A binder to this site on riboflavin kinase from unclassified Candidatus Bathyarchaeota must cover exposed aliphatic side chains while accommodating the acidic groups and the lysine around them. Shielding hydrocarbon from water is favorable, but burying a charge without a partner is costly.

Target sequence: MFHYFGEGTLPETLVIKGKVFSGSGEGAKYVKLPWVKKQIAAKCGFTPYPGTLNVRLVEKNFVLKDLAKKVKAVEISSKEGFCRGVCFRAIFKDSTECVIVLPEITGYPDNIVEIVAPVNLREKFGLKDGETVEVKIVLE

Starting nanobody (VHH) sequence: DVQLQASGGGSVQAGGSLRLSCVASQNVSNFVYMGWYRQVPGSQRERVALIVTGLTIYAGSVEGRFTISRDNAKNSIYLQMNNLKPEDSAVYYCRAYNSDSYWGQGTQVTVSS

Here is the predicted structure of the unmutated complex.
Amino acid sequence: MFHYFGEGTLPETLVIKGKVFSGSGEGAKYVKLPWVKKQIAAKCGFTPYPGTLNVRLVEKNFVLKDLAKKVKAVEISSKEGFCRGVCFRAIFKDSTECVIVLPEITGYPDNIVEIVAPVNLREKFGLKDGETVEVKIVLE
Amino acid sequence: DVQLQASGGGSVQAGGSLRLSCVASQNVSNFVYMGWYRQVPGSQRERVALIVTGLTIYAGSVEGRFTISRDNAKNSIYLQMNNLKPEDSAVYYCRAYNSDSYWGQGTQVTVSS
């Protein structure tokens, strides 16, 4: 049972869709940093798999950075030589607790989300490049 | 304190249209999301439509028939309801969320066969 779904009223979620693609993003590099992993574990309640599931958004005019200004996202403190970032609590395939990482890097693409979970999501769900997936962002 | 005032409910025959309005006491761009929910007696309140930044989401039963919109200049959101069906009859509530949840007064929509 995910701690996002306790007894009573469930929090509102935003479902976003995107296509899986391969490659190292800035989020994958960011999550591998020891202080980022430690903060995700402490603040989000799971030890992250050292990698991201990369998804190219299909929604027009949705920009994750705009949501970051409004939602109480989980802050990841900066370290010398590296930027700060934020994480959005999310749920993948209605079953797997995860976060979407957004490093505060100049030029970070507006149409990509990088998903971090306690497991390798691609392997767990047999995902292929180009496959459309849904991610539920927790808004509350 | 945030106040939401909903209006536009009423009685119509099946196939008809109604437009609900919700006016907020502060800038609507300050909320994480705003939306419309509906409730029939004996059931839980269900989400009808949600607007989050630039994205709109609809319940499957109303998609293609209902349109949520936002007018920042008037601090308002709207729900245009077309091709109404008897199963759309409910009390409709607007909601705004920003750390706390704020609800408008319900407005009754009644669709007769």
């Amino acid at each position: 049972m995910f701690h996002y779904f306790g007894e009573g009223t469930l929090p509102e979620t935003l479902v976003i869709k995107g296509k899986v693609f391969s490659g190292s993003g800035e989020g994958a590099k960011y999550v591998k940093l020891p202080w980022v992993k430690k903060q995700i574990a402490a603040k989000c309640g799971f030890t992250p798999y050292p990698g991201t599931l990369n998804v190219r958004l299909v929604e027009k005019n949705f920009v994750l950075k705009d949501l970051a200004k409004k939602v109480k996202a989980v802050e990841i403190s900066s370290k010398e030589g590296f930027c700060r970032g934020v994480c959005f609590r999310a749920i993948f395939k209605d079953s797997t607790e995860c976060v979407i990482v957004l490093p505060e890097i100049t030029g970070y693409p507006d149409n990509i989300v990088e998903i971090v979970a306690p497991v390798n999501l691609r392997e767990k769900f047999g995902l292929k490049d180009g496959e459309t997936v849904e991610v539920k962002i927790v808004l509350e | 304190d945030v106040q939401l005032q909903a209006s536009g409910g009423g009685s119509v025959q099946a196939g008809g249209s109604l437009r609900l309005s919700c006016v907020a006491s502060q800038n609507v761009s300050n909320f994480v999301y705003m939306g419309w929910y509906r409730q029939v007696p004996g059931s839980q309140r269900e989400r009808v439509a949600l607007i989050v930044t630039g994205l709109t989401i609809y319940a499957g039963s109303v998609e293609g028939r209902f349109t949520i919109s936002r007018d920042n200049a008037k601090n308002s959101i709207y729900l245009q309801m077309n091709n109404l069906k008897p199963e759309d009859s409910a009390v409709y509530y607007c909601r705004a969320y920003n750390s706390d949840s704020y609800w408008g007064q319900g407005t009754q929509v009644t669709v007769s066969s």

Numbering is sequential along each chain and follows no antibody scheme. All structures and binding changes described here were predicted computationally, and none was observed experimentally.

At the start, the binder's CDR1 met target Glu12, Lys70, Val71, Leu139 and Glu140, while CDR2 lay against target Leu14, Leu67, Lys70 and Leu139. CDR3 reached both glutamates, and framework residues Tyr37 and Arg47 also engaged target Glu12. Each trial made replacements in the binder, beginning from the best design so far.

## Trial 1: Tyr97His

Tyr97 in CDR3 rested against Glu140, the last residue of the target. Histidine was predicted to weaken binding and was not kept. It still touched Glu140, so its smaller ring may have covered that residue less effectively.

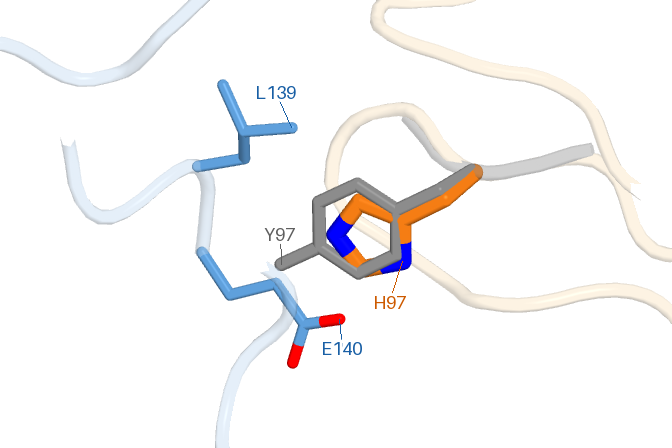
Tyr97His near target Leu139 and Glu140, with the old side chain in gray, the new one in orange and target residues in blue. Only one of the repeated predictions is pictured each time, with dashes for its possible hydrogen bonds; the description keeps to bonds found in a majority of the models.

## Trial 2: Tyr33Ala + Tyr97Met

Tyr33 in CDR1 touched target Glu12 and Leu139 and hydrogen-bonded to Glu140, which Tyr97 also contacted. Replacing both was predicted to impair binding severely. The binder could not be placed reliably, perhaps because two supporting rings had gone at once.

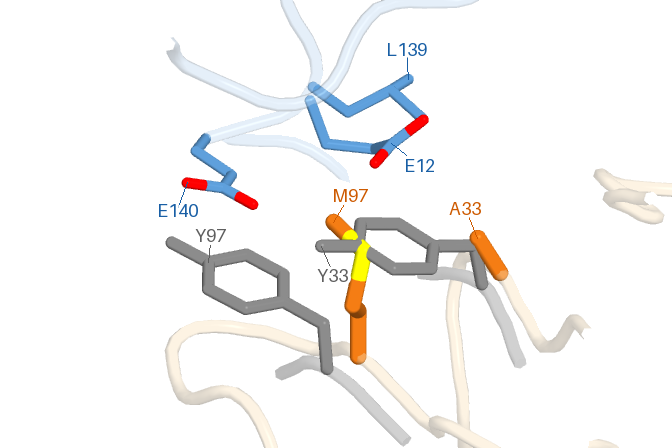
Tyr33Ala + Tyr97Met with target Glu12, Leu139 and Glu140.

## Trial 3: Asp100Arg

Asp100 in CDR3 had no persistent contact with the target. Reversing its charge was predicted to improve binding, and the replacement was carried forward. Arg100 had no stable partner either, so contacts did not explain the gain, although longer-range attraction to the acidic site was possible.

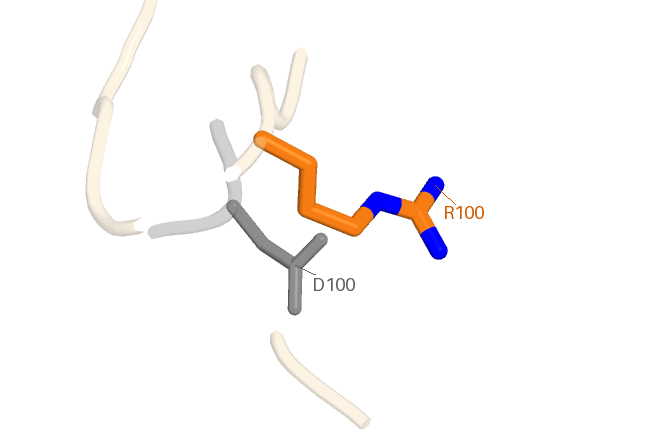
Asp100Arg, with no target residue near enough to draw.

## Trial 4: Tyr33Phe + Val52Ile + Tyr97Val

Both tyrosines bordered target Glu140, while Val52 in CDR2 touched target Leu14 and Leu139. The combination was predicted to weaken binding greatly, and no dependable arrangement of the complex emerged. Loss of the ring at 97 or crowding at 52 might have been responsible, but the effects were not separated.

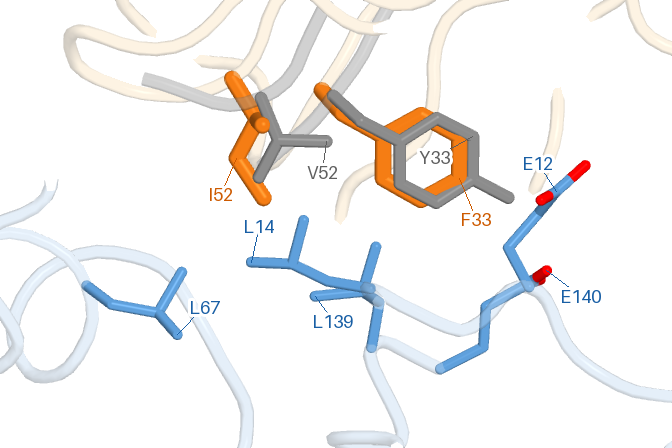
Tyr33Phe and Val52Ile among target Glu12, Leu14, Leu67, Leu139 and Glu140.

## Trial 5: Leu55Ile + Ile57Gln

Leu55 and Ile57 in CDR2 both leaned on target Leu14. Their replacement was predicted to strengthen binding and gave the best design so far.

Both new residues still met Leu14. Ile55 also reached target Asn61 and Phe62, while Gln57 touched target Val15 and hydrogen-bonded to its backbone. Elsewhere, binder Thr53 left target Leu67, and binder Arg70 no longer lay near the like charge of target Lys70. Broader packing and an amide matched to the strand's backbone plausibly both helped.

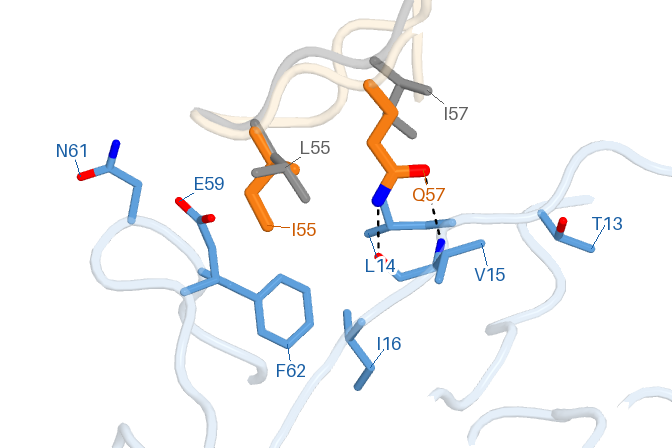
Leu55Ile + Ile57Gln with target residues including Leu14, Val15, Asn61 and Phe62.

## Trial 6: Tyr33Phe

Tyr33 lay against target Glu12, Leu139 and Glu140, with a hydrogen bond to the last. Removing its hydroxyl left predicted binding essentially unchanged, and tyrosine stayed. Phe33 preserved the packing without the hydrogen bond, suggesting that the ring mattered most. Elsewhere, binder Thr53 regained target Leu67 and binder Ile55 lost target Leu14.

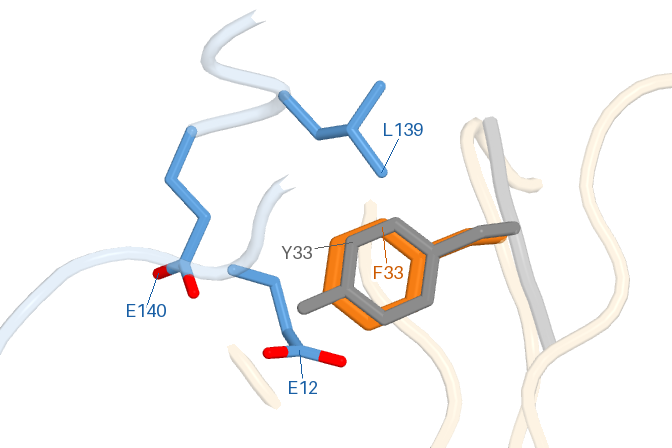
Tyr33Phe beside target Glu12, Leu139 and Glu140.

## Trial 7: Phe31Gln + Arg95Gln

The backbone of Phe31 in CDR1 hydrogen-bonded to target Lys70, and Arg95 in CDR3 formed a salt bridge with target Glu140. Together the replacements were predicted to impair binding sharply. Gln31 kept the backbone bond, but Gln95 had no lasting contact, and binder Arg47 lost its bond to the backbone of target Thr13. The missing charge pair was the likeliest cause.

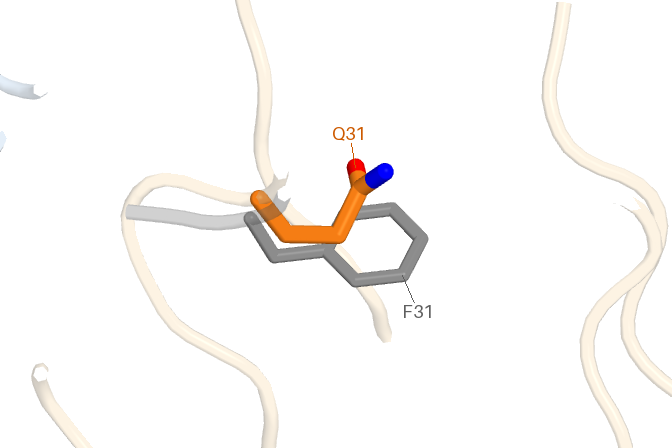
Phe31Gln, with no target residue within drawing distance.

## Trial 8: Tyr33Ala + Gly54Pro + Ile55Val

Tyr33 covered target Glu12, Leu139 and Glu140. In CDR2, Gly54 grazed target Asn61, and Ile55 touched target Leu14, Asn61 and Phe62. This set was predicted to weaken binding greatly.

Pro54 made a backbone hydrogen bond to Asn61, but Ala33 only brushed Leu139 and Val55 lost Leu14. The binder shifted, and CDR1 lost its contacts with target Lys70. Smaller side chains and a stiffer loop may have unseated it.

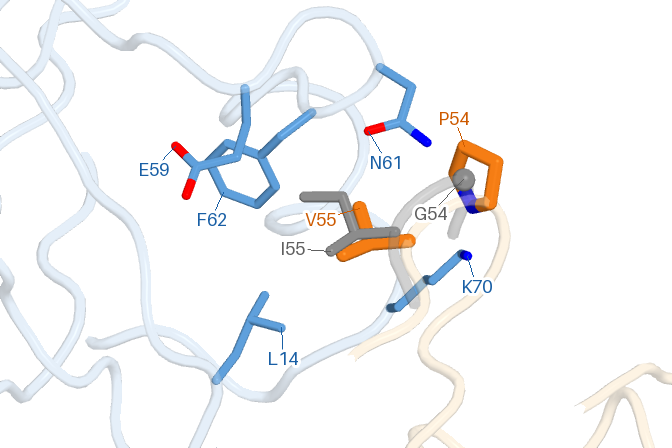
Gly54Pro and Ile55Val near target Leu14, Glu59, Asn61, Phe62 and Lys70.

## Trial 9: Tyr33Asn + Ile55Tyr + Tyr97Asn

The two tyrosines contacted target Glu140, and Ile55 sat against target Leu14, Asn61 and Phe62. Binding was predicted to be severely impaired. No trustworthy placement was obtained, so lost aromatic surface at 33 and 97 and excess bulk at 55 remained conjectures.

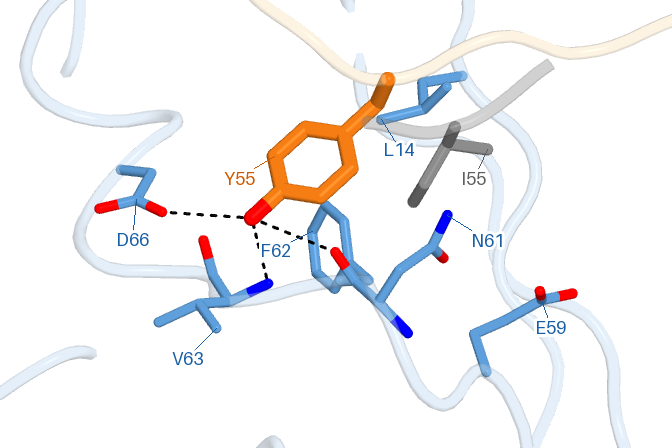
Ile55Tyr with target residues including Leu14, Asn61 and Phe62.

## Trial 10: Tyr97Leu

Leucine took the place of the ring resting on target Glu140. This replacement alone was predicted to weaken binding greatly. Leu97 still touched Glu140, but binder Tyr33 no longer packed against it. A branched hydrocarbon was apparently a poor substitute for a flat ring here.

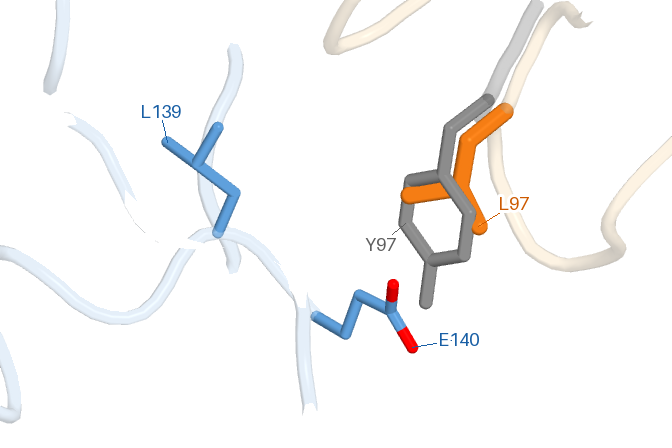
Tyr97Leu beside target Leu139 and Glu140.

## Trial 11: Tyr97Arg

A positive side chain replaced Tyr97 next to target Glu140. It was predicted to impair binding. Arg97 formed a salt bridge with Glu140, but binder Tyr33 again lost its packing there. With binder Arg95 already paired to that glutamate, another charge may have offered less than the ring had.

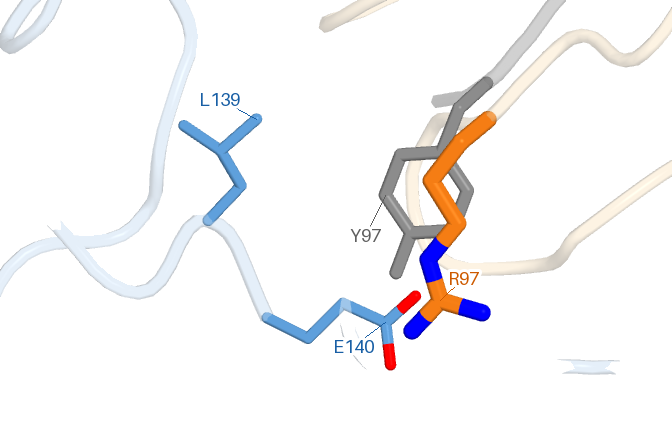
Tyr97Arg near target Leu139 and Glu140.

## Trial 12: Phe31Asn + Arg95Gln

Phe31 held target Lys70 through its backbone, and Arg95 paired with target Glu140. The prediction was for greatly weakened binding. Asn31 retained the backbone bond and binder Val32 gained target Leu139, but Gln95 found no stable partner. As in trial 7, this pointed to the salt bridge, though a cost of losing Phe31 could not be excluded.

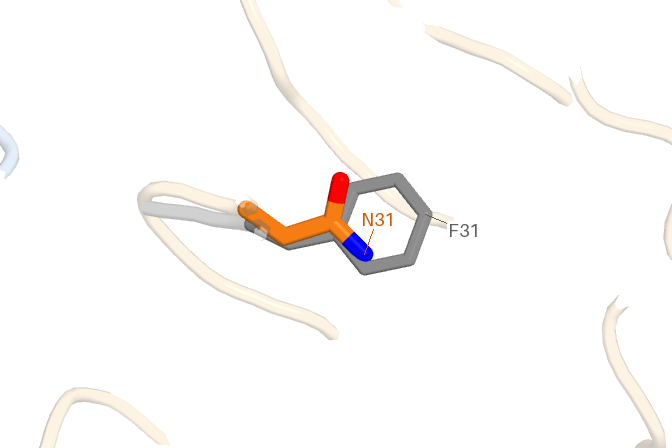
Phe31Asn, with no target residue close enough to show.

## Trial 13: Ser29Asp + Tyr33Phe + Thr53Leu

Ser29 in CDR1 made a backbone hydrogen bond to target Lys70, which Thr53 in CDR2 also touched, while Tyr33 covered target Glu12, Leu139 and Glu140. The replacements were predicted to improve binding, and all three were carried forward.

Asp29 kept the backbone bond, Phe33 kept the ring's packing, and Leu53 spread over Asp66, Leu67 and Lys70 on the target helix. Binder Val32 and Leu50 gained target Leu139 and Glu12, respectively, and binder Gln57 took over from Arg47 at the backbone of target Thr13. Since Tyr33Phe alone had been neutral, the gain probably came from leucine's greater reach, a negative charge near Lys70, or both.

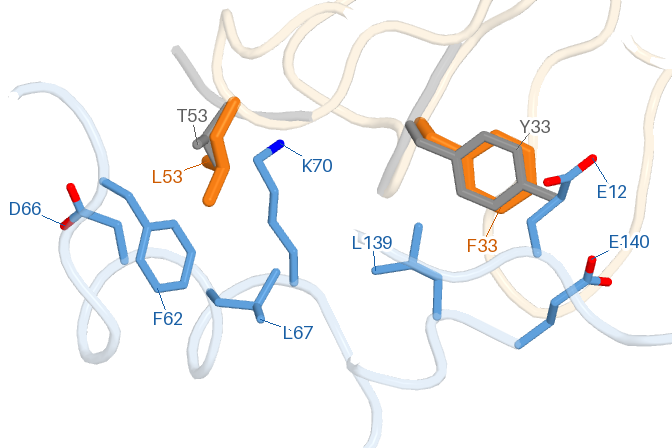
Tyr33Phe and Thr53Leu with target residues including Glu12, Asp66, Leu67, Lys70, Leu139 and Glu140.

## Trial 14: Tyr97Arg

Tyr97, now accompanied by Phe33, still rested on target Glu140. Arginine was again predicted to weaken binding. This time it both packed against Glu140 and formed a salt bridge, which suggested that the ring's shape was worth more here than an extra charge pair.

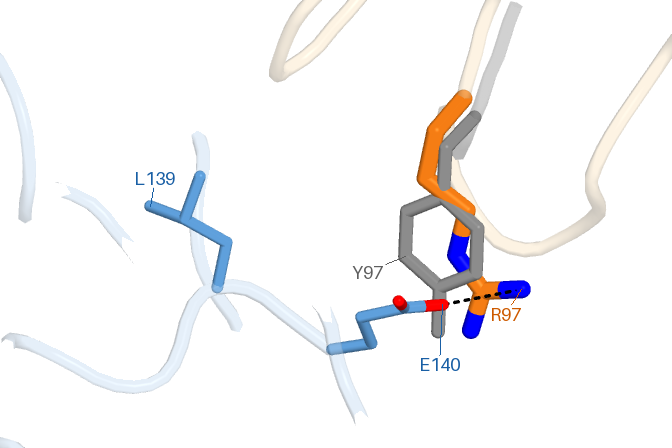
Tyr97Arg alongside target Leu139 and Glu140.

## Trial 15: Val32Asp + Gln57Val

Val32 in CDR1 touched target Lys70 and Leu139, while Gln57 lay on target Leu14 and bonded to the backbone of Thr13 and Val15. The pair was predicted to impair binding severely. Asp32 met target Val71 instead, Val57 scarcely reached Leu14, and binder Val52 lost Leu139. Both a charge against hydrocarbon and the lost backbone bonds could have been costly.

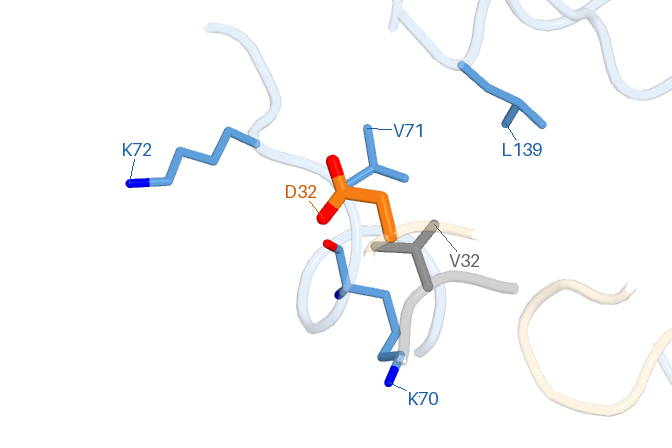
Val32Asp among target Lys70, Val71, Lys72 and Leu139.

## Trial 16: Asp29Thr + Arg95Pro

Asp29 bonded through its backbone to target Lys70, and Arg95 paired with target Glu140. Replacing them was predicted to weaken binding greatly, and the binder's position became uncertain. Proline cannot form the salt bridge and may have distorted the base of CDR3, although Thr29 could also have contributed.

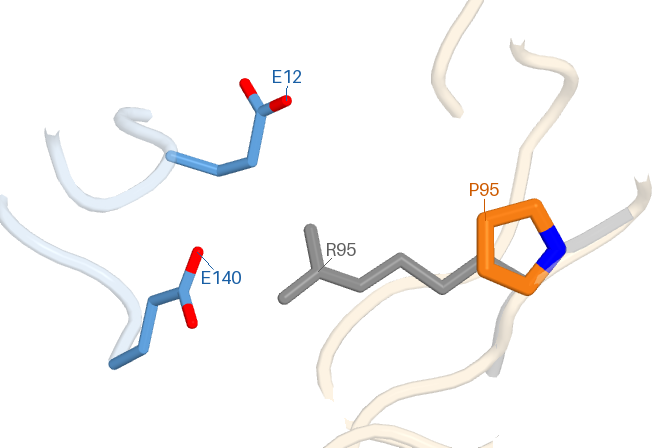
Arg95Pro, laid onto the earlier design's pose, with target Glu12 and Glu140.

## Trial 17: Arg95Tyr + Tyr97His

Arg95 and Tyr97 converged on target Glu140, one through charge and the other through packing. These replacements were predicted to impair binding heavily. His97 stayed in contact, but Tyr95 only skimmed the glutamate. Histidine alone had cost less in the starting design, so losing the salt bridge probably added to the damage.

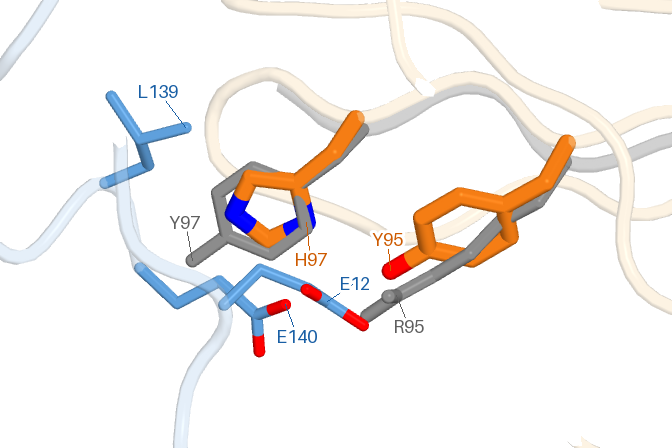
Arg95Tyr + Tyr97His near target Glu12, Leu139 and Glu140.

## What the predictions favored

The best design overall came from trial 13 and carried Ser29Asp + Tyr33Phe + Thr53Leu + Leu55Ile + Ile57Gln + Asp100Arg. Together these were predicted to strengthen binding greatly over the start, with a confidently modelled interface.

Final sequence: DVQLQASGGGSVQAGGSLRLSCVASQNVDNFVFMGWYRQVPGSQRERVALIVLGITQYAGSVEGRFTISRDNAKNSIYLQMNNLKPEDSAVYYCRAYNSRSYWGQGTQVTVSS

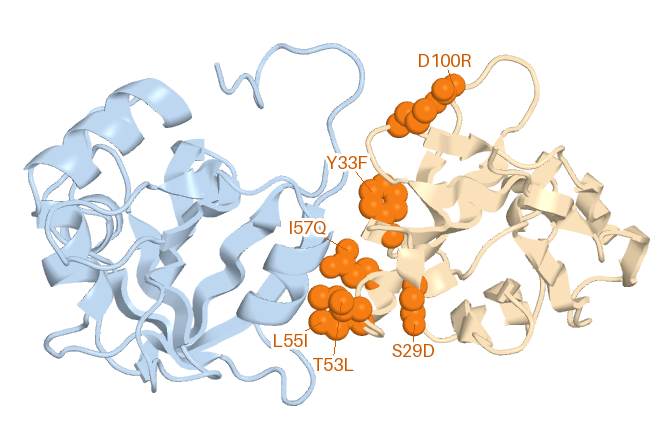
The final complex, with the target in pale blue, the binder in pale orange and side chains that differ from the start as orange spheres.

Around target Glu12, Leu139 and Glu140, the predictions favored a binder with arginine at 95, tyrosine at 97 and either phenylalanine or tyrosine at 33. Arg95 was never replaced alone, but every design lacking it fared far worse. Framework Tyr37 and Arg47, left untested, supplied polar partners for Glu12.

Elsewhere, the favored binder kept valines at 32 and 52 against target Leu139, with leucine at 53 on the helix, isoleucine at 55 against target Leu14 and Phe62, and glutamine at 57 bonding to the strand's backbone. These preferences, like aspartate at 29, rested on combined replacements, whereas arginine at 100 helped alone without a persistent contact. The predictions argued against small residues at 33, loss of the charge at 95, an acid at 32 combined with valine at 57, and exchanging Tyr97, even for a salt bridge.